The target was the acylphosphatase from Candidatus Dependentiae.

Target sequence: MNKCLKIQLTLEMKEGFLQSFIQHNARLFDLEGTAQFTSPDKLRVVVCGEKDLVDNFIDIIHKESLPSGITDIEIEPYIKDKDYRGVFRVIE

Starting minibinder sequence: ATPEELDRAVAEFARRLQARDPSLRVRLVRADPPGRPPSAVLFLEVRYPDGRITYRPLAGGYVDSEEAEAAFYRRALEALERQ

This is the structural model for those sequences.
Amino acid sequence: MNKCLKIQLTLEMKEGFLQSFIQHNARLFDLEGTAQFTSPDKLRVVVCGEKDLVDNFIDIIHKESLPSGITDIEIEPYIKDKDYRGVFRVIE
Amino acid sequence: ATPEELDRAVAEFARRLQARDPSLRVRLVRADPPGRPPSAVLFLEVRYPDGRITYRPLAGGYVDSEEAEAAFYRRALEALERQ
Repeated sequence: MNKCLKIQLTLEMKEGFLQSFIQHNARLFDLEGTAQFTSPDKLRVVVCGEKDLVDNFIDIIHKESLPSGITDIEIEPYIKDKDYRGVFRVIE
Repeated sequence: ATPEELDRAVAEFARRLQARDPSLRVRLVRADPPGRPPSAVLFLEVRYPDGRITYRPLAGGYVDSEEAEAAFYRRALEALERQ
């Protein structure tokens, strides 16, 4: 069962490693989608993949939130209308 | 502070929030990363009727003793009061 989520992460301070951390974990769980800063303190993440693997990804975000400087996590169902071609990509 | 004290404070916060929007649901969620020393992160979870869920970290840190756990819940309570 595939599941798509949009996740907005609010950051205390913009840190470049967060995109790499997100990309690494998304790929580890075979998730496709994107990560992109929409403002200096907001990272928008879209992940699509197998339900349990998406849930594992979310679990890691929760567990690593304070060391990563995350001050708010917002999650909502996302309706995929775009082909990610099995790739997770960071958008600069 | 104790988990019971925090639960009561969250219930009060939830009542204020629900007075403005009774469809909202509020709870505490705890995540415990693996490894040693034992650690935890505690979140205020708010669920919206449109399916949106928000998580605000209230506290994080080591919980490797009764004193550490009490301090963890005290930090969470203080963070909640600033909401």

All structures and outcomes described here were computed, and none was confirmed by experiment.

The first mutant was Y55E, in the binder's third strand. Y55 lay against target H62, I73 and I75 and shared a backbone hydrogen bond with I73. The predicted effect on affinity was strongly detrimental, so the starting sequence remained the working design. The glutamate kept the backbone bond and hydrogen-bonded to target H62, but no longer packed against either isoleucine, and several contacts shifted elsewhere. A short, acidic side chain was probably a poor cover for this partly hydrophobic patch.

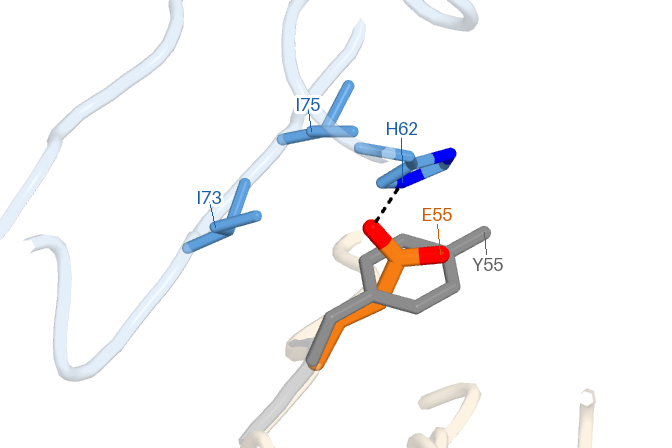
Y55E beside target H62, I73 and I75, with the old side chain in gray, the new one in orange and target residues in blue. In every panel, a dashed line is a polar contact in that particular model; the text follows the consensus of the predictions, so the two can differ.

D32Y changed a binder loop residue that only grazed target K63. With it in place, the binder was predicted to fall far short of the working design. The mutant could not be placed confidently on the target. So faint a contact did not explain the loss, though the aspartate may have supported the loop's shape.

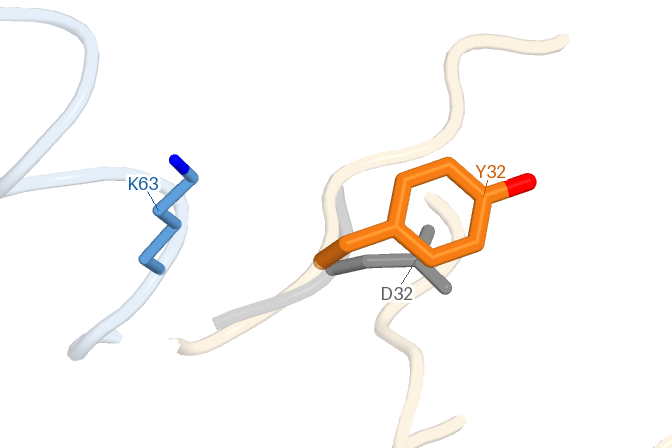
D32Y near target K63, with the mutant laid onto the earlier design's pose.

P33Q, in the same loop, replaced a proline that rested on target K63. As a result, modelled affinity decreased sharply. The glutamine still rested on that lysine, so the contacts offered no explanation. Proline restricts the backbone, and losing that stiffness was one possible cause.

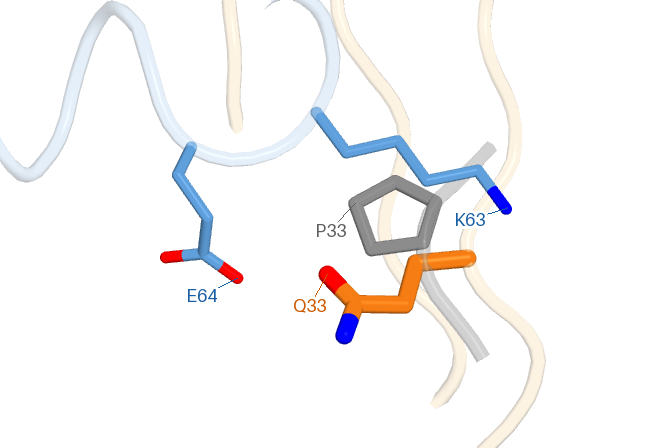
P33Q beside target K63 and E64.

P34A/F43E altered both a loop proline that brushed target K63 and a second-strand phenylalanine that sat against target H62 and S65. Introducing the pair was predicted to lower binding greatly. Binder A34 made no lasting contact, while E43 touched and hydrogen-bonded to target H62. Binder P33 and V41 also lost their contacts with target K63 and L66, respectively. Trading an aromatic ring for a charge was a plausible cost, but neither mutation was tested alone.

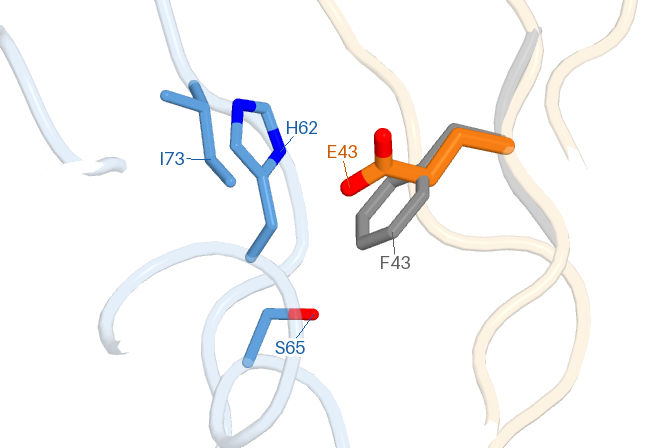
F43E beside target H62, S65 and I73.

V41F enlarged a second-strand residue that leaned on target L66. The prediction was for much reduced binding. No reliable binding arrangement emerged, perhaps because the ring needed more room than the valine had occupied.

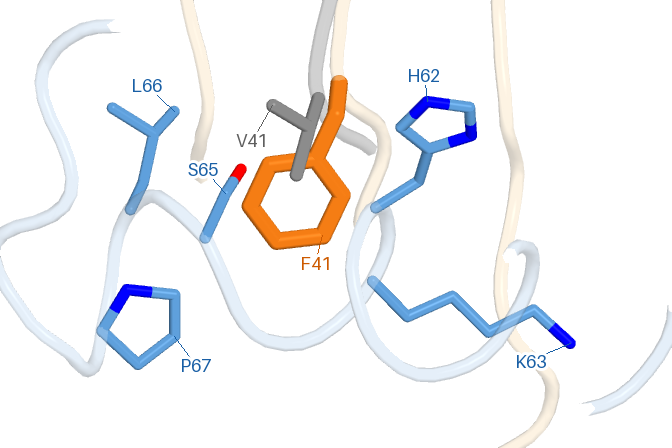
V41F among target H62, K63, S65, L66 and P67.

P57G removed a third-strand proline that lay against target L66 and T71. In this mutant, predicted binding was enhanced, and it became the working design. G57 formed a backbone hydrogen bond with target T71. Binder A31, F43 and R56 gained packing with target H62, I73 and D72, respectively, while binder V41 left target L66. Proline lacks an amide hydrogen and fits poorly in strands, so removing it probably let the pairing between binder and target strands extend.

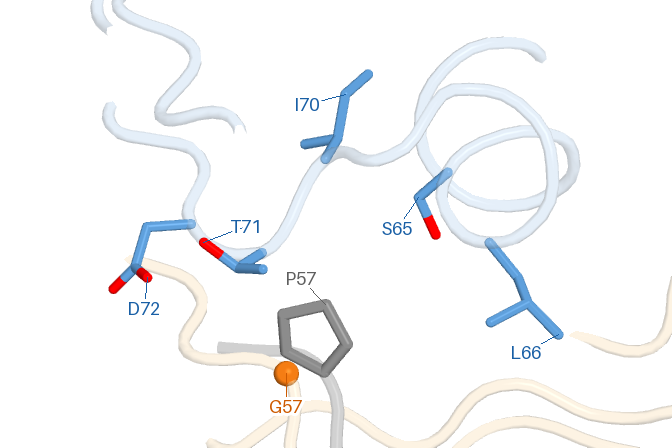
P57G with target L66, I70, T71 and D72.

I53T put a smaller, polar residue at a third-strand position whose backbone was hydrogen-bonded to target I75. Its expected effect on affinity was severely detrimental. The modelled complex became uncertain. Because the original contact ran through the backbone, the isoleucine side chain may have mattered by steadying the binder's own strand.

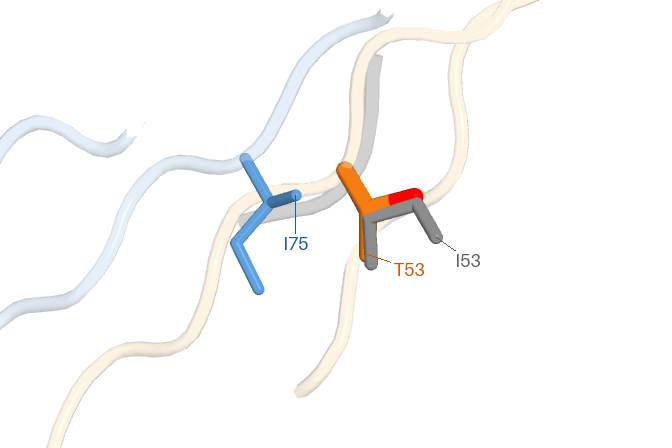
I53T opposite target I75.

P33R/R52A replaced the loop proline touching target K63 and a third-strand arginine that lay along target E74 and E76, forming a salt bridge with E74. With both in place, the binder badly underperformed the working design in the prediction. It had no dependable position on the target. Removing a positive charge beside two glutamates was a likely cost, although the earlier P33Q result made the loop mutation a suspect too.

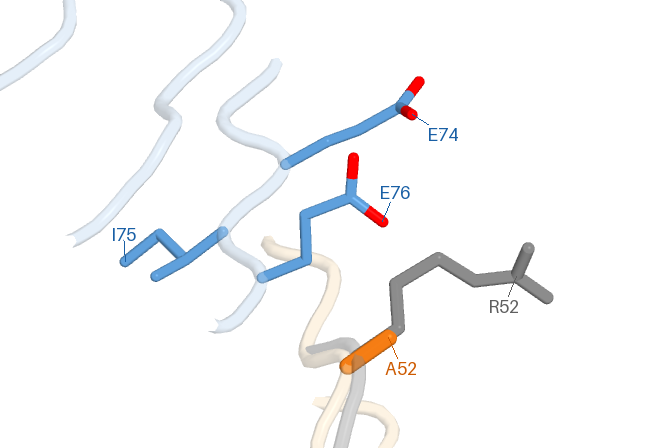
R52A beside target E74, I75 and E76.

Y55K/R56H changed neighbors in the third strand. Y55 touched target H62 and I73 and bonded to the I73 backbone, while binder R56 packed against target D72 and formed a salt bridge with it. As a result of these mutations, computed affinity fell steeply. The complex was too uncertain to read new contacts from, and this mutant alone could not show which mutation was responsible.

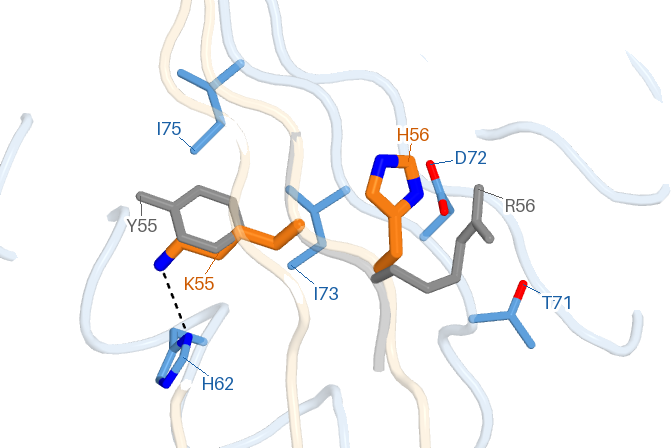
Y55K/R56H with target H62, D72, I73 and I75.

I53V trimmed a single carbon from the binder residue paired with the backbone of target I75. Introducing it was predicted to lower binding substantially. The backbone bond survived, and binder V41 even regained target L66, so the contacts did not account for the drop. Valine and threonine both favor strands, which suggested that isoleucine's extra hydrophobic bulk was what both lacked.

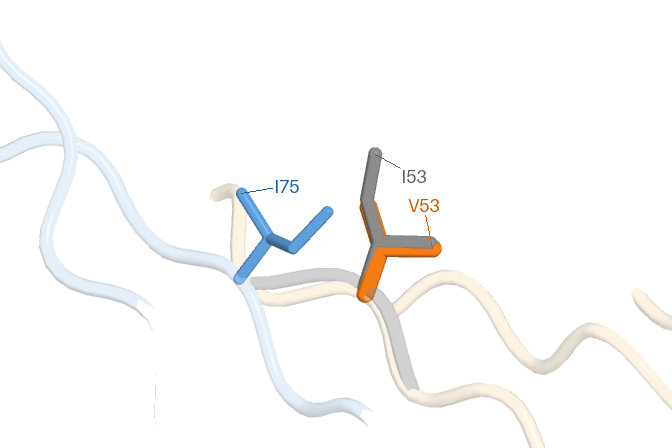
I53V opposite target I75.

R56Y exchanged the third-strand arginine, salt-bridged to and packed against target D72, for an aromatic residue. The prediction called for far weaker binding. No trustworthy arrangement of the complex was found. A rigid, neutral ring was probably a poor substitute for a flexible, positive side chain next to an aspartate.

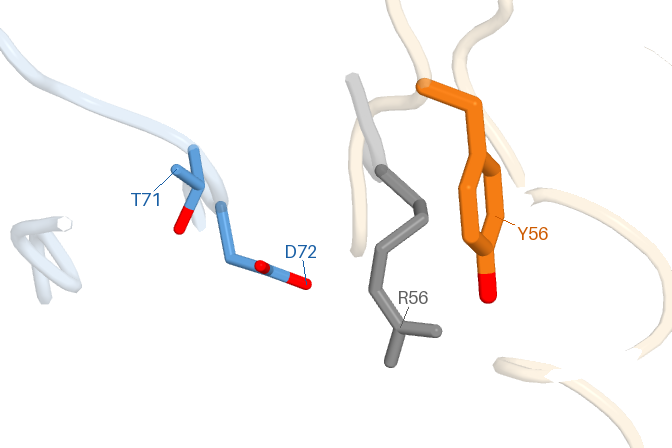
R56Y near target T71 and D72, with the mutant laid onto the earlier design's pose.

R52L placed a hydrophobic residue where the binder's arginine had touched target E76 and formed a salt bridge with E74. This mutant's predicted binding was greatly diminished. The leucine still reached target E76 but lost both the packing and the salt bridge with E74. As a single mutation, it gave more direct evidence that this acidic patch preferred a long, positive partner.

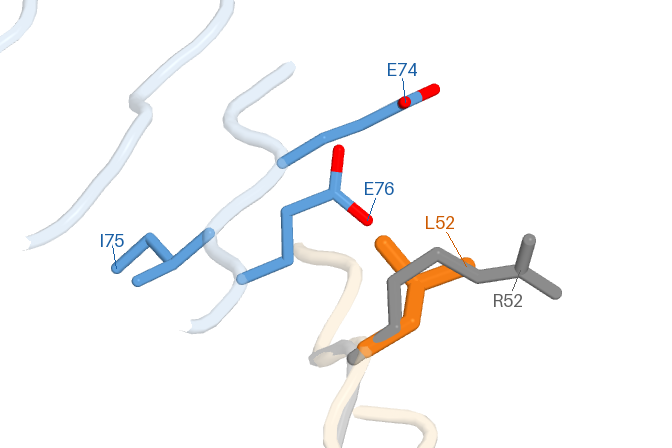
R52L beside target E74, I75 and E76.

G57R/R74E added a side chain to the glycine bonded to the backbone of target T71, and reversed a charge in the binder's second helix that had no steady contact with the target. The predicted effect on affinity was beneficial, and both mutations entered the working design. R57 kept the backbone bond, packed against target T71 and formed a salt bridge with target E12. Binder E74 stayed out of the interface, and binder P33 lost touch with target K63. The new salt bridge was an attractive explanation, but the two mutations' contributions were not separated.

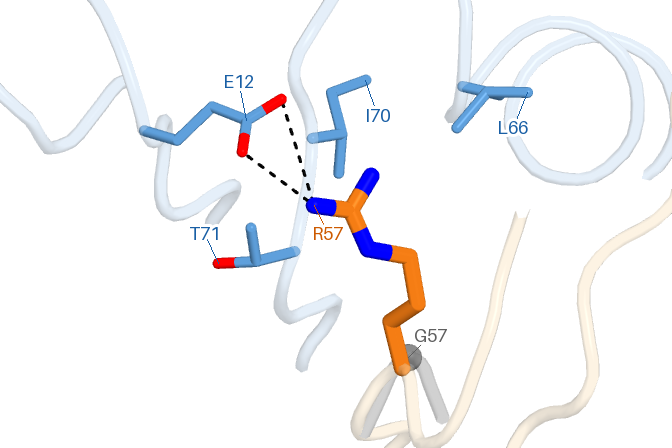
G57R with target E12, L66, I70 and T71.

S39W/R52N enlarged a second-strand serine that skimmed target K63 and L66, and shortened the arginine lying along target E74 and E76. With these in place, the binder was expected to perform far below the working design. Its placement on the target was unresolved. Loss of the salt bridge to target E74 would fit the other mutants at binder position 52, though the bulky tryptophan may also have interfered.

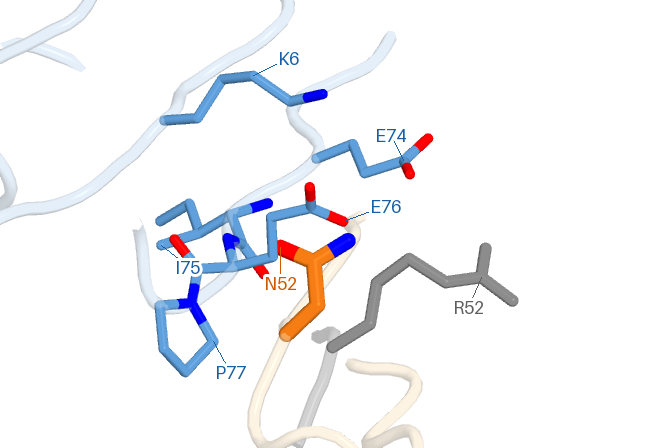
R52N near target K6, E74, E76 and P77, with the mutant laid onto the earlier design's pose.

V29L lengthened a first-strand residue nestled against target H62 and K63. As a result, predicted affinity decreased markedly. The leucine held on to target H62 but lost K63, suggesting that the compact valine better fitted this part of the target's helix.

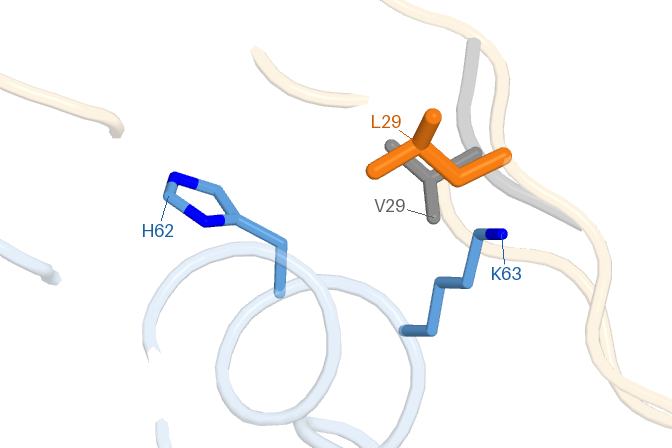
V29L beside target H62 and K63.

R56H was next tried alone. In this working design, the arginine packed against target D72 without a steady salt bridge. Introducing histidine lowered modelled binding by a wide margin. As with tyrosine, no confident complex resulted, pointing to a need for arginine's reach or charge. R56H might therefore have been enough to explain the earlier Y55K/R56H result.

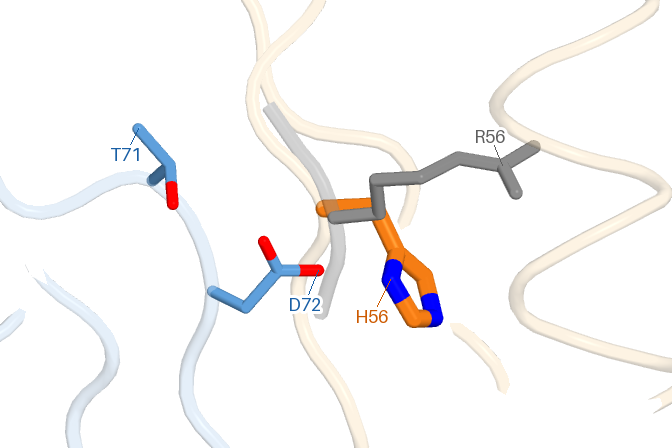
R56H beside target T71 and D72.

A14G removed a methyl group in the binder's first helix, at a position with no regular target contact. The predicted call was essentially no change in binding, and the mutation was not kept. The glycine made no steady contact either, and the helix apparently tolerated the added flexibility.

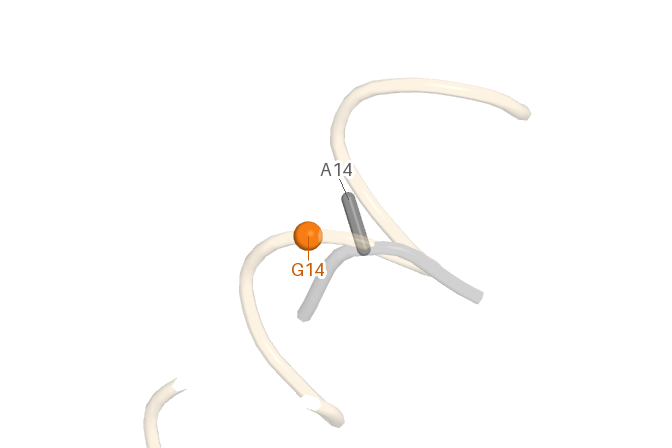
A14G, with no target residue close enough to be drawn.

Y55R replaced the third-strand tyrosine that touched target H62 and I73. In this mutant, predicted binding was roughly preserved, and the working design kept its tyrosine. The arginine retained the backbone bond to target I73 but not the packing there, and it both touched and hydrogen-bonded to target H62. Binder P33 also regained target K63. Glutamate had made similar contacts in an earlier background and fared far worse, so side-chain length or charge probably made the difference.

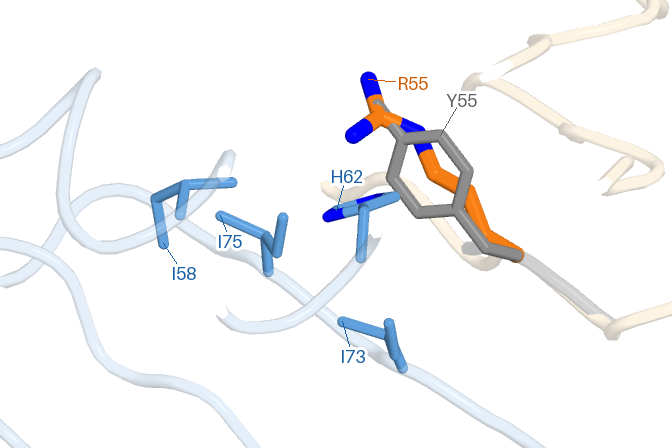
Y55R with target I58, H62, I73 and I75.

R57P restored the original proline in place of the arginine that formed a salt bridge with target E12 and a backbone bond with T71. The predicted effect on affinity was heavily detrimental. The proline rested on target L66 and T71, but both polar interactions vanished, and binder F43 lost target I73. Renewed contacts from binder P33 and V41 evidently did not compensate. This supported the inference that proline cut the strand pairing short.

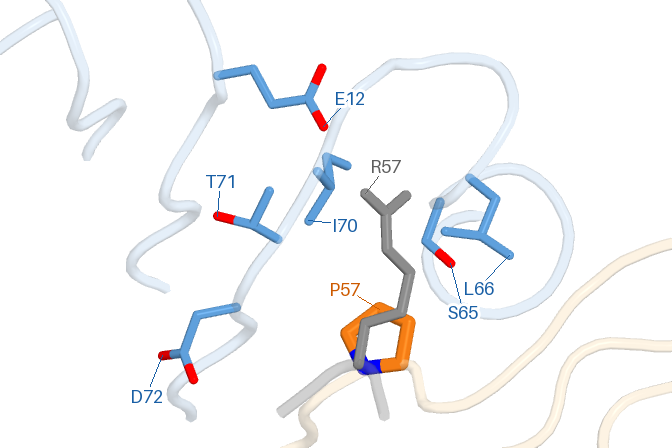
R57P with target E12, L66, T71 and D72.

The best design overall was the one reached through P57G and then G57R/R74E. It differed from the start by P57R/R74E and was predicted to bind far better, with a confidently modelled interface.

Final minibinder sequence: ATPEELDRAVAEFARRLQARDPSLRVRLVRADPPGRPPSAVLFLEVRYPDGRITYRRLAGGYVDSEEAEAAFYERALEALERQ

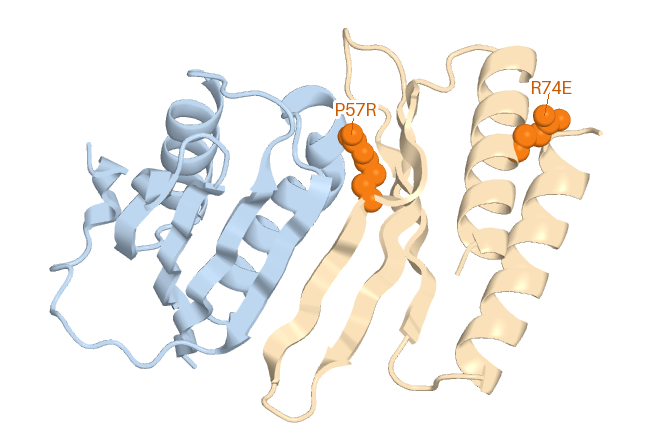
The whole final complex, with the target in pale blue, the binder in pale orange and the side chains that differ from the start as orange spheres.

Taken together, the predictions favored a binder that paired a strand with the target's own, through backbone hydrogen bonds from binder positions 53, 55 and 57 to target I75, I73 and T71, respectively. Along that strand they favored arginines facing acidic residues: binder R52 at target E74 and E76, binder R56 at target D72, and binder R57 at target E12, although R57 arrived together with R74E. Binder position 53 did best with isoleucine, and position 55 accepted tyrosine or arginine, both large enough to lie against target H62.

Beside the strand, the favored designs covered the target's helix with nonpolar side chains. Binder V29 met target H62 and K63, binder A31 met target K63, and binder F43 spanned target H62 and I73. In the best design, binder Y62 also rested on target L66 and binder R36 formed a salt bridge with target E64, though neither was probed by mutation.

The changes to avoid in the binder, according to the predictions, were proline at 57, glutamate at 55 and possibly 43, loss of arginine at 52 or 56, smaller residues at 53, larger ones at 29 or 41, and the substitutions tried at loop residues D32 and P33.